A surface of helix, strand and loop, and what a nanobody needs to hold it

The surface in question is a mixed one. Part of it is helix, studded with polar and positively charged side chains; beside that run strands carrying an aromatic residue and an acidic one, and a short loop with a greasy methionine sits between. It belongs to an ArsR/SmtB family transcription factor from Pelagibacterium, a member of a large group of bacterial DNA-binding regulators. The binder is a nanobody, a single antibody domain that reaches its target mostly through three loops, CDR1, CDR2 and CDR3. All structures and outcomes here are computed by a structure prediction model, and no experiment has confirmed any of them.

Target sequence: MTAAGAIEARPPSIATEAQSLVFTALSDATRRAIIERLASNGPMTVGRLSEPFAVSAPAISRHLRVLEMAGLVTRSVDRQWRICTLELDNLKAARAWLDRVVHTGT

Starting nanobody: QVQLVESGGGLVQAGDSLRLSCAASGLTSSIIVMGWFRQAPGREREFVASITRGGGTYYGTDSVKGRFAISRDNAKNTMYLQMNSLKPEDTAVYYCAALVRRGRGSEYDYWGQGTQVTVSS

Structure prediction before any mutation:
Amino acid sequence: MTAAGAIEARPPSIATEAQSLVFTALSDATRRAIIERLASNGPMTVGRLSEPFAVSAPAISRHLRVLEMAGLVTRSVDRQWRICTLELDNLKAARAWLDRVVHTGT
Amino acid sequence: QVQLVESGGGLVQAGDSLRLSCAASGLTSSIIVMGWFRQAPGREREFVASITRGGGTYYGTDSVKGRFAISRDNAKNTMYLQMNSLKPEDTAVYYCAALVRRGRGSEYDYWGQGTQVTVSS
């Protein structure tokens, strides 16, 4: 049932579910460091991206999946290499929300 | 081994355009990503733009995207950065860099010597 409640269920912060995934993704220090590394260097192979982190390959894969689910990273195949790319739109939306809270009282 | 040589820098006025070139030589088949970075005095080096072997293009900030365009001429092993609507804050040394598949460490593997871009107001 997608009844009448669905019509009014999502106020203008409908990106709230997407934003919840973003803040969940940002709650982890390793995931924040991954984001910073992509921001500083642009796209990287998964292997090169993960080199400085003292975590297992399965752990890195789980971090990347959390980042992908939040829309902060995409993984693609470029020829035979897997390339990780930072996506900024959802970060900008989270920043805009923070800016509104800081500058208003609403 | 890969060698990168930048050219095209110079002194220009705000609003002008410049095209930077980066000629790659050596084991260019090993290059996965080529990129442009810049460093202004007293600031950390920042990512400007990159292009992958498959042709995907990426830009570091919105202020660069829309004004700068990265491209590649595969026949000449040369990457270009077209910089339009230049602003004084674009003043920096611009570096060409390459990421290769067998590299190590946290940074790109090969770097050019840099070319100065100065935008006067």
């Amino acid at each position: 049932m997608t009844a009448a409640g669905a019509i009014e269920a999502r106020p203008p912060s409908i990106a709230t579910e997407a934003q919840s995934l973003v803040f969940t993704a940002l709650s982890d220090a390793t995931r924040r460091a991954i984001i910073e590394r992509l921001a500083s260097n642009g796209p990287m192979t998964v292997g090169r991206l993960s080199e400085p982190f003292a975590v297992s390959a399965p752990a890195i894969s789980r971090h990347l999946r959390v980042l992908e689910m939040a829309g902060l990273v995409t993984r693609s195949v470029d020829r035979q290499w897997r390339i990780c790319t930072l996506e900024l739109d959802n970060l900008k939306a989270a920043r805009a929300w923070l800016d509104r809270v800081v500058h208003t009282g609403t | 081994q890969v060698q990168l040589v930048e050219s095209g820098g110079g002194l220009v006025q705000a609003g002008d355009s410049l095209r930077l070139s980066c000629a790659a030589s050596g084991l260019t088949s090993s290059i996965i990503v080529m990129g442009w970075f810049r460093q202004a005095p007293g600031r950390e080096r920042e990512f400007v733009a990159s292009i992958t072997r498959g042709g995907g293009t990426y830009y570091g900030t919105d202020s660069v995207k829309g004004r700068f365009a990265i491209s590649r001429d595969n026949a000449k092993n040369t990457m270009y950065l077209q910089m339009n609507s230049l602003k004084p804050e674009d003043t920096a040394v611009y570096y060409c860099a390459a990421l290769v598949r067998r590299g190590r460490g946290s940074e790109y593997d090969y770097w050019g010597q840099g070319t100065q871009v100065t935008v006067s107001s």

Residues are numbered sequentially along each chain. In the starting model, the binder's CDR3 runs along the target's helical Arg48, meeting it through several backbone hydrogen bonds and a salt bridge from Asp109. CDR2 reaches the target's strands, where Thr52 and Gly54 hydrogen-bond to Asp78 and Tyr58 packs against Pro43 and Thr85. In CDR1, Ile32 rests on Thr45 and Trp81. This starting design is the first reference, and each candidate below is compared with the reference of the moment.

Does the binder bind the target better with Asp109Glu, an edit near the end of CDR3?

Result: No, the predicted binding is far worse, and the reference stays as it is. In the reference, the binder's Asp109 forms a salt bridge with the target's Arg48. With Glu109, the model no longer settles on a confident placement. Glu has the same charge but is longer, so the likely problem is fit rather than charge.

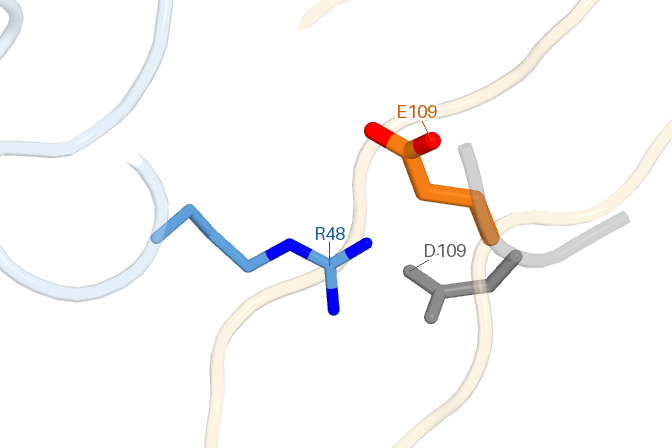
Asp109Glu beside the target's Arg48, with the old side chain in gray, the new one in orange and the target residue in blue. These views use one predicted model apiece and draw its polar contacts as dashes; a bond that most other predictions lack is treated as absent in the text.

Tell me whether Thr52Phe in CDR2 together with Tyr108Leu in CDR3 affects how the binder binds the target.

Result: It seems to, and strongly: predicted binding is much weaker, so neither edit is kept. Thr52 had hydrogen-bonded to the target's Asp78, while the side chain of Tyr108 had hydrogen-bonded to the backbone of Asn41 and packed against that residue. Phe and Leu side chains can make neither hydrogen bond, which may be why the model loses its confident pose. The two edits came together, so the damage can't be assigned to either.

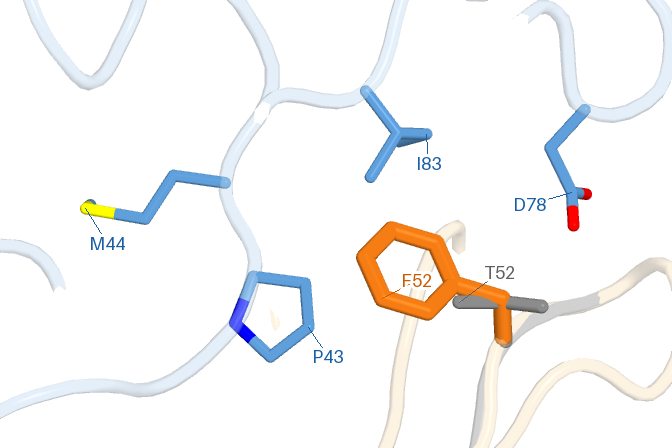
Thr52Phe laid onto the earlier design's pose, near the target's Pro43, Met44, Asp78 and Ile83.

Does the pairing of Tyr58Val in CDR2 and Tyr108Arg in CDR3 sacrifice binding strength?

Result: Yes, a large amount of predicted strength is sacrificed, and the reference is unchanged. Tyr58 had packed on the target's Pro43 and Thr85, and Tyr108 had its contacts with Asn41. Neither replacement is placed with confidence. Val offers a smaller surface than Tyr, and Arg swaps an aromatic ring for a charged chain, so either could plausibly contribute. Nothing here separates them.

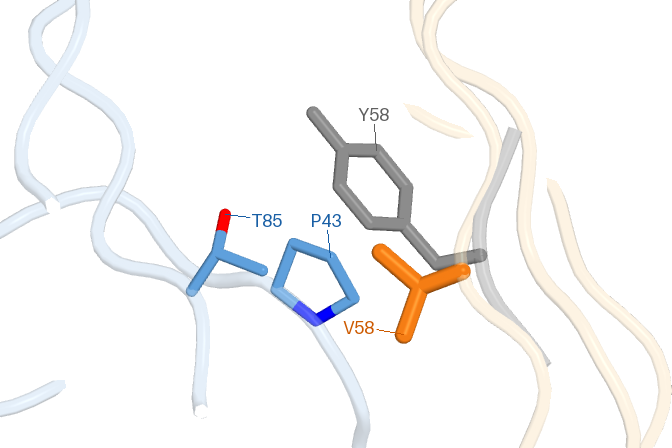
Tyr58Val laid onto the earlier design's pose, near the target's Pro43 and Thr85.

If Leu99Trp were made in CDR3, would you call the result a stronger or weaker binder?

Result: Weaker, by prediction, so Leu99 stays. The contacts alone would not suggest it. Leu99 packs on the target's Arg48, whereas Trp99 packs on Arg48, Met44 and Thr45, and the binder's Gly56 gains a backbone hydrogen bond to Asp78. Against that, Ile32 loses its packing on Thr45. Perhaps the bulky Trp takes up room that Ile32 had been using.

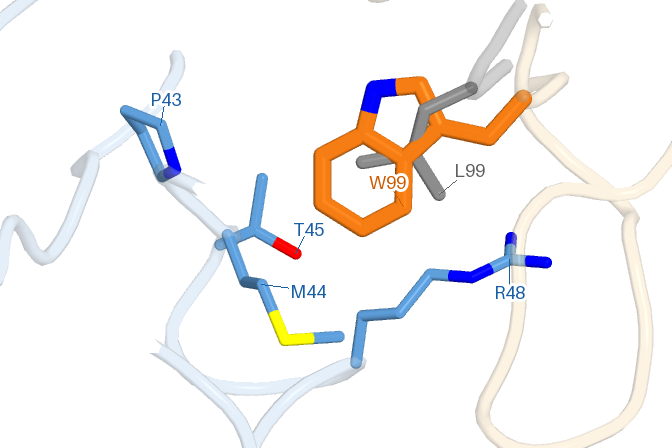
Leu99Trp near the target's Pro43, Met44, Thr45 and Arg48.

Does the binder bind the target better with Glu107Val and Asp109Glu, both in CDR3?

Result: Yes, the prediction is better, and both edits carry forward into a new reference. Glu107 had offered only a backbone hydrogen bond to Arg48. Val107 keeps that bond and adds packing on the target's Asn41 and Met44, a sensible place for a greasy side chain. Glu109, meanwhile, has no steady contact, so the Arg48 salt bridge is gone. Asp109Glu did badly by itself in the starting design, which hints that Val107 brings the benefit, but Glu107Val has not been tested alone.

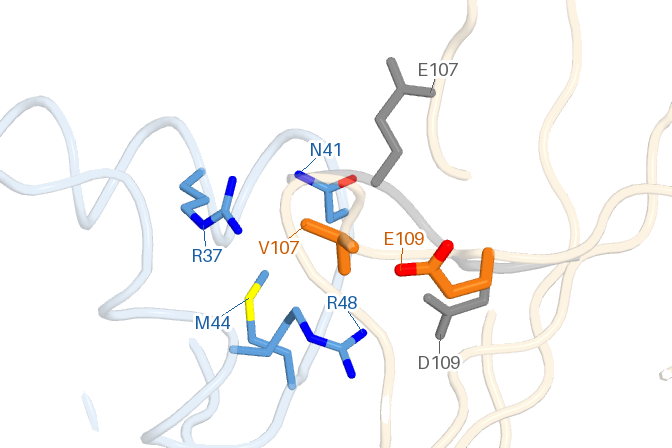
Glu107Val and Asp109Glu near the target's Arg37, Asn41, Met44 and Arg48.

Tell me whether Gly54Asn in CDR2 and Gly103Ser in CDR3 affect how the binder binds the target.

Result: They seem to: predicted binding weakens greatly, and both glycines remain. Gly54 gives the target's Asp78 a backbone hydrogen bond. Asn54 replaces it with a side-chain hydrogen bond and some packing on the same residue, but Thr52 loses its own bond to Asp78, and Arg53 leaves Trp81 and sits close to the like-charged Arg79. Position 103 has only a faint touch on Arg48 and Glu51 either way. The added side chain at 54 may be what disturbs its neighbors, though the pair was not split.

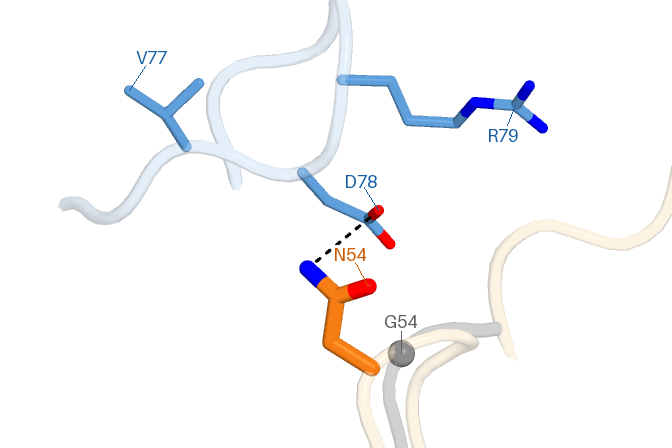
Gly54Asn near the target's Val77, Asp78 and Arg79.

Does combining Thr52Ser in CDR2 with Val107Asp in CDR3 sacrifice binding strength?

Result: Yes, much of the predicted strength is sacrificed, and the reference holds. Thr52 had both hydrogen-bonded to and packed on the target's Asp78; Val107 had packed on Asn41 and Met44. The model places neither replacement confidently. Ser retains the hydroxyl group of Thr, while Asp puts a negative charge where a greasy side chain had met Met44. That makes Val107Asp the likelier culprit, but this remains a guess, since the edits were made together.

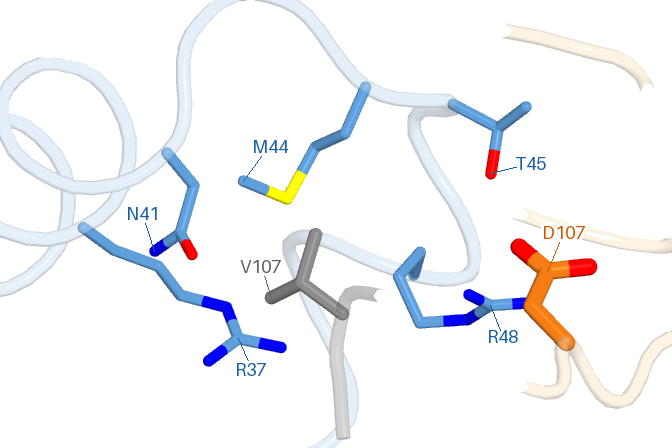
Val107Asp laid onto the earlier design's pose, near the target's Arg37, Asn41, Met44, Thr45 and Arg48.

If Val33Ile were made in CDR1, would you call the result a stronger or weaker binder?

Result: Stronger, according to the prediction, and Ile33 joins Val107 and Glu109 in the new reference. Val33 had only grazed the target's Pro43; Ile33 packs on Met44. The slightly larger greasy side chain probably fills space that Val left open. The change has costs elsewhere, as Arg53 again lies near the like-charged Arg79 and Tyr108 no longer packs on Asn41, but the modelled balance is favorable.

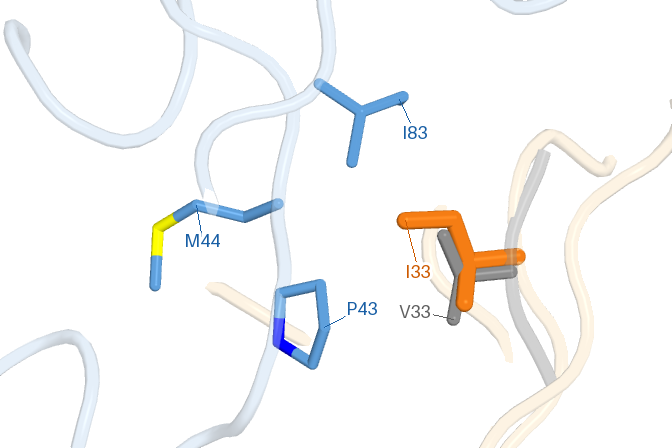
Val33Ile near the target's Pro43, Met44 and Ile83.

Does the binder bind the target better with Arg101Thr in CDR3?

Result: No, it is predicted to bind about the same, and Arg101 is retained. In the reference, Arg101 makes only a faint contact with the target's Arg48. Thr101 does little more, brushing Arg48 and Trp81. A side chain that contributes so little can apparently be shortened, and its charge removed, at no clear cost.

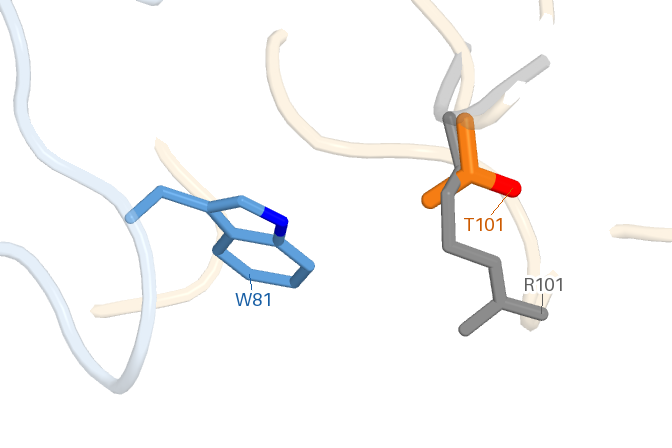
Arg101Thr near the target's Trp81.

Tell me whether Ile33Pro in CDR1 affects how the binder binds the target.

Result: It seems to, with a large predicted loss of binding, so Ile33 stays. Ile33 packs on the target's Met44, and with Pro33 the confident pose disappears. Pro is greasy too, but it is smaller than Ile and restricts the backbone. A disturbed CDR1 loop is therefore a reasonable inference, in addition to the lost packing.

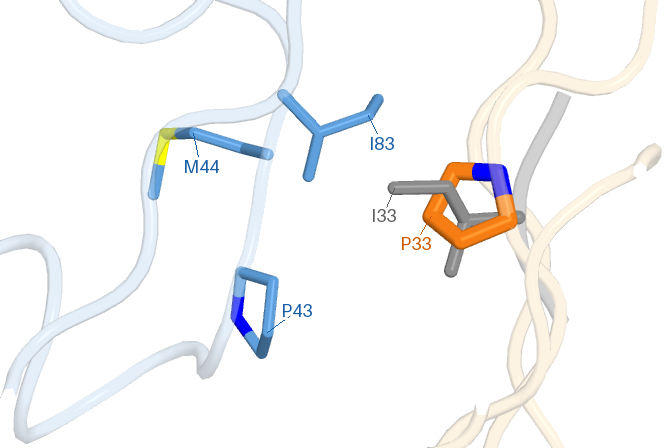
Ile33Pro laid onto the earlier design's pose, near the target's Pro43, Met44 and Ile83.

Does making Thr52Tyr in CDR2 and Gly105Asp in CDR3 sacrifice binding strength?

Result: Yes, the predicted sacrifice is large, and neither edit is adopted. Tyr52 actually gains contacts: it packs on the target's Pro43, Asp78 and Ile83 and hydrogen-bonds to Thr85, though the Thr52 hydrogen bond to Asp78 is lost. Asp105 gives up the light touch that Gly105 had on Arg37 and Glu51, and Val107 stops packing on Arg48. The contact changes don't fully explain so large a drop, and the two edits can't be told apart.

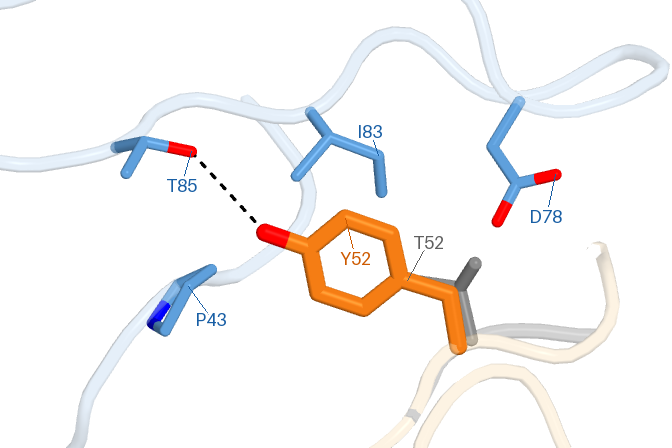
Thr52Tyr near the target's Pro43, Asp78, Ile83 and Thr85.

If Tyr58Ser in CDR2 and Leu99Met in CDR3 were made, would you call the result a stronger or weaker binder?

Result: Neither; it is predicted to be comparable to the reference, which stays in place. Ser58 keeps the packing on the target's Pro43 but loses Thr85. Met99 keeps Met44 but loses Arg48, and Val107 also comes away from Arg48. Met is greasy and flexible, much like Leu in character, so its tolerance is unsurprising. As a pair, the edits show no clear net cost, though one could be masking the other.

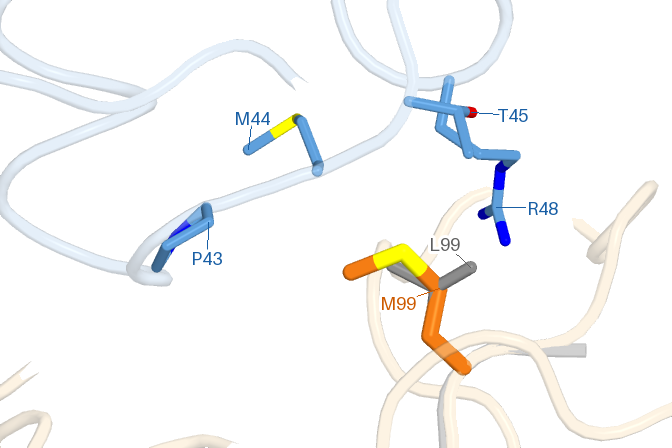
Leu99Met near the target's Pro43, Met44, Thr45 and Arg48.

Does the binder bind the target better with Ile32His in CDR1?

Result: No, the prediction is far worse, and Ile32 remains. Ile32 packs on the target's Thr45 and Trp81. His32 still packs on Trp81 and even forms a hydrogen bond with it, but contact with Thr45 is gone. This edit was made alone, so the loss belongs to it. The likely reading is that a polar ring is a poor substitute for a greasy side chain here, and that the new hydrogen bond doesn't make up the difference.

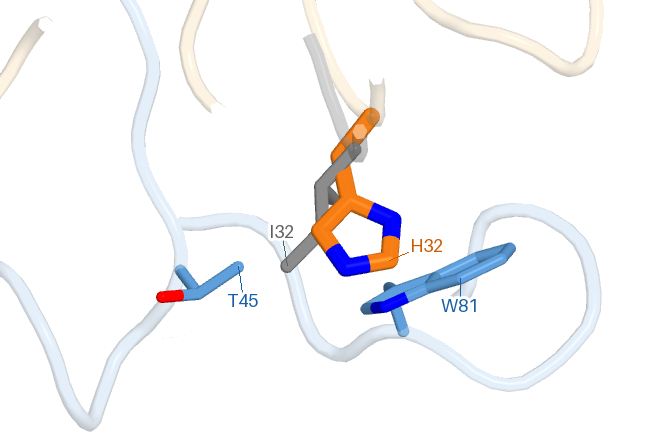
Ile32His near the target's Thr45 and Trp81.

Tell me whether Arg53His in CDR2 affects how the binder binds the target.

Result: It doesn't appear to; predicted binding is about the same, and Arg53 is kept. Arg53 packs on the target's Arg79 despite the two positive charges lying close together. His53 keeps the packing and removes that close pairing of like charges. One might expect relief from this, but the model shows no clear gain, so the repulsion may matter little here.

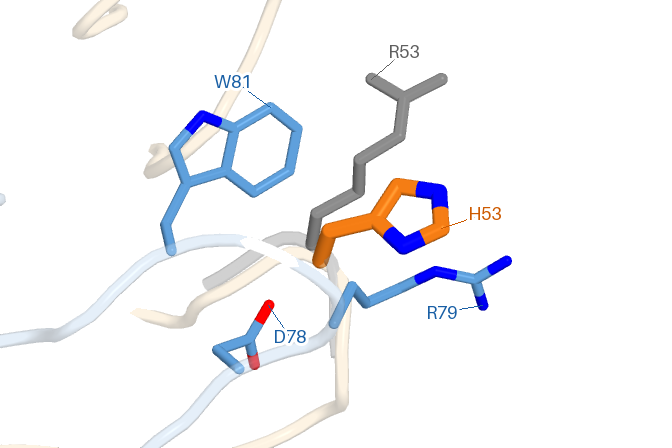
Arg53His near the target's Asp78, Arg79 and Trp81.

Does Arg101Tyr in CDR3 sacrifice binding strength?

Result: No, predicted strength is preserved, without a clear improvement, so the reference does not change. Arg101 only grazes the target's Arg48, while Tyr101 gains a backbone hydrogen bond to Arg48 and packs on Trp81. Those look like useful additions, yet they don't register in the outcome, and the contacts don't say why. Together with the Thr result, this suggests a tolerant position.

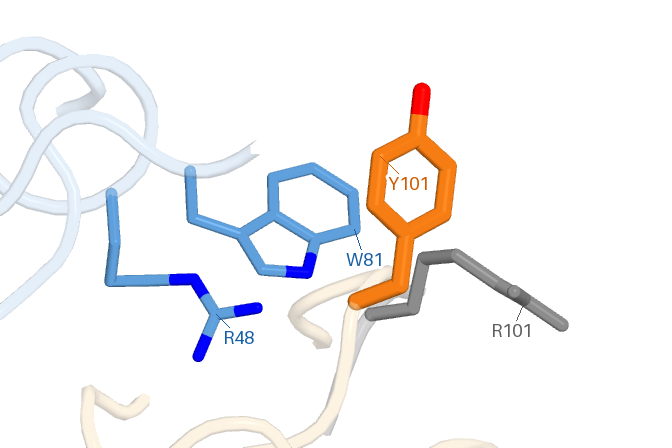
Arg101Tyr near the target's Arg48 and Trp81.

If Ile33Val in CDR1 and Val107Leu in CDR3 were made, would you call the result a stronger or weaker binder?

Result: Weaker, by prediction, and the reference keeps Ile33 and Val107. Val33 falls back to a light touch on the target's Pro43, losing Met44. Leu107 retains all of Val107's contacts with Asn41, Met44 and Arg48. Nearby, Phe47 loses Pro43, Thr52 loses its packing on Asp78, and Leu99 loses Arg48. The shorter side chain at 33 is a plausible cause, in keeping with the earlier gain from Val33Ile, but Leu107 can't be cleared.

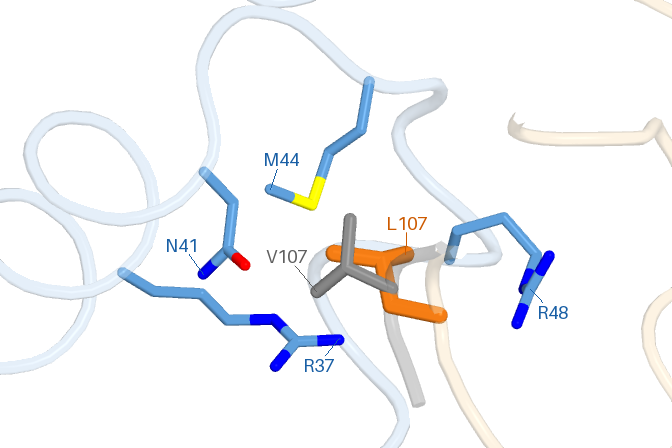
Val107Leu near the target's Arg37, Asn41, Met44 and Arg48.

The overall best is therefore the reference carrying Val33Ile, Glu107Val and Asp109Glu, predicted to be far better than the starting design.

Best design: QVQLVESGGGLVQAGDSLRLSCAASGLTSSIIIMGWFRQAPGREREFVASITRGGGTYYGTDSVKGRFAISRDNAKNTMYLQMNSLKPEDTAVYYCAALVRRGRGSVYEYWGQGTQVTVSS

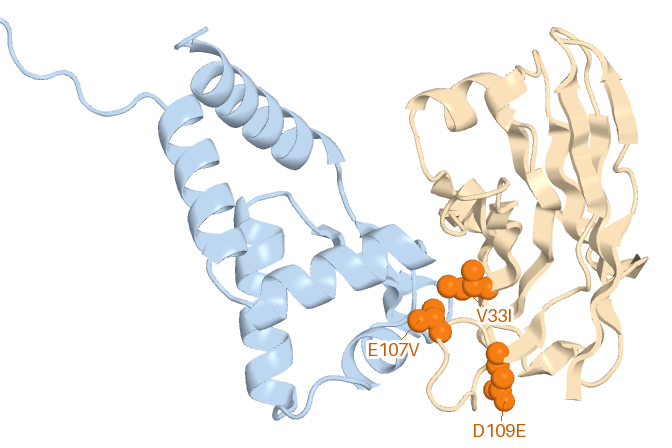
The whole complex, with the target in pale blue, the binder in pale orange and the side chains that differ from the start shown as orange spheres.

What does this target want from a binder? Above all, the predictions favor greasy side chains around its Met44. Binder position 33 does best with Ile; Pro is heavily penalized, and Val is the weaker choice in the direct comparison. Position 107 suits Val, which packs on Asn41, Met44 and Arg48, while Asp looks risky there, though it was tried only alongside another edit. Position 32 calls for a greasy residue against Thr45 and Trp81, and His is a poor replacement. At position 99, Leu works, Met seems tolerable, and Trp is predicted to be too much.

The target's Asp78 is best met by Thr52 and the backbone of Gly54. Every candidate that changed either one fared far worse, but always with a second edit present, so keeping both is prudent rather than proven. The same caution covers Gly105 and Tyr108. Position 109 depends on its surroundings: Glu is harmful in the starting design, yet acceptable once Val107 is there.

Positions 53 and 101 offer more freedom, since the substitutions tried there change little, and Tyr58 may be similar when replaced by Ser. The broader lesson is that more contacts do not guarantee a better prediction. Trp99 and Tyr52 both gained them in candidates that fell behind, so a new side chain has to suit its neighbors as well as the target.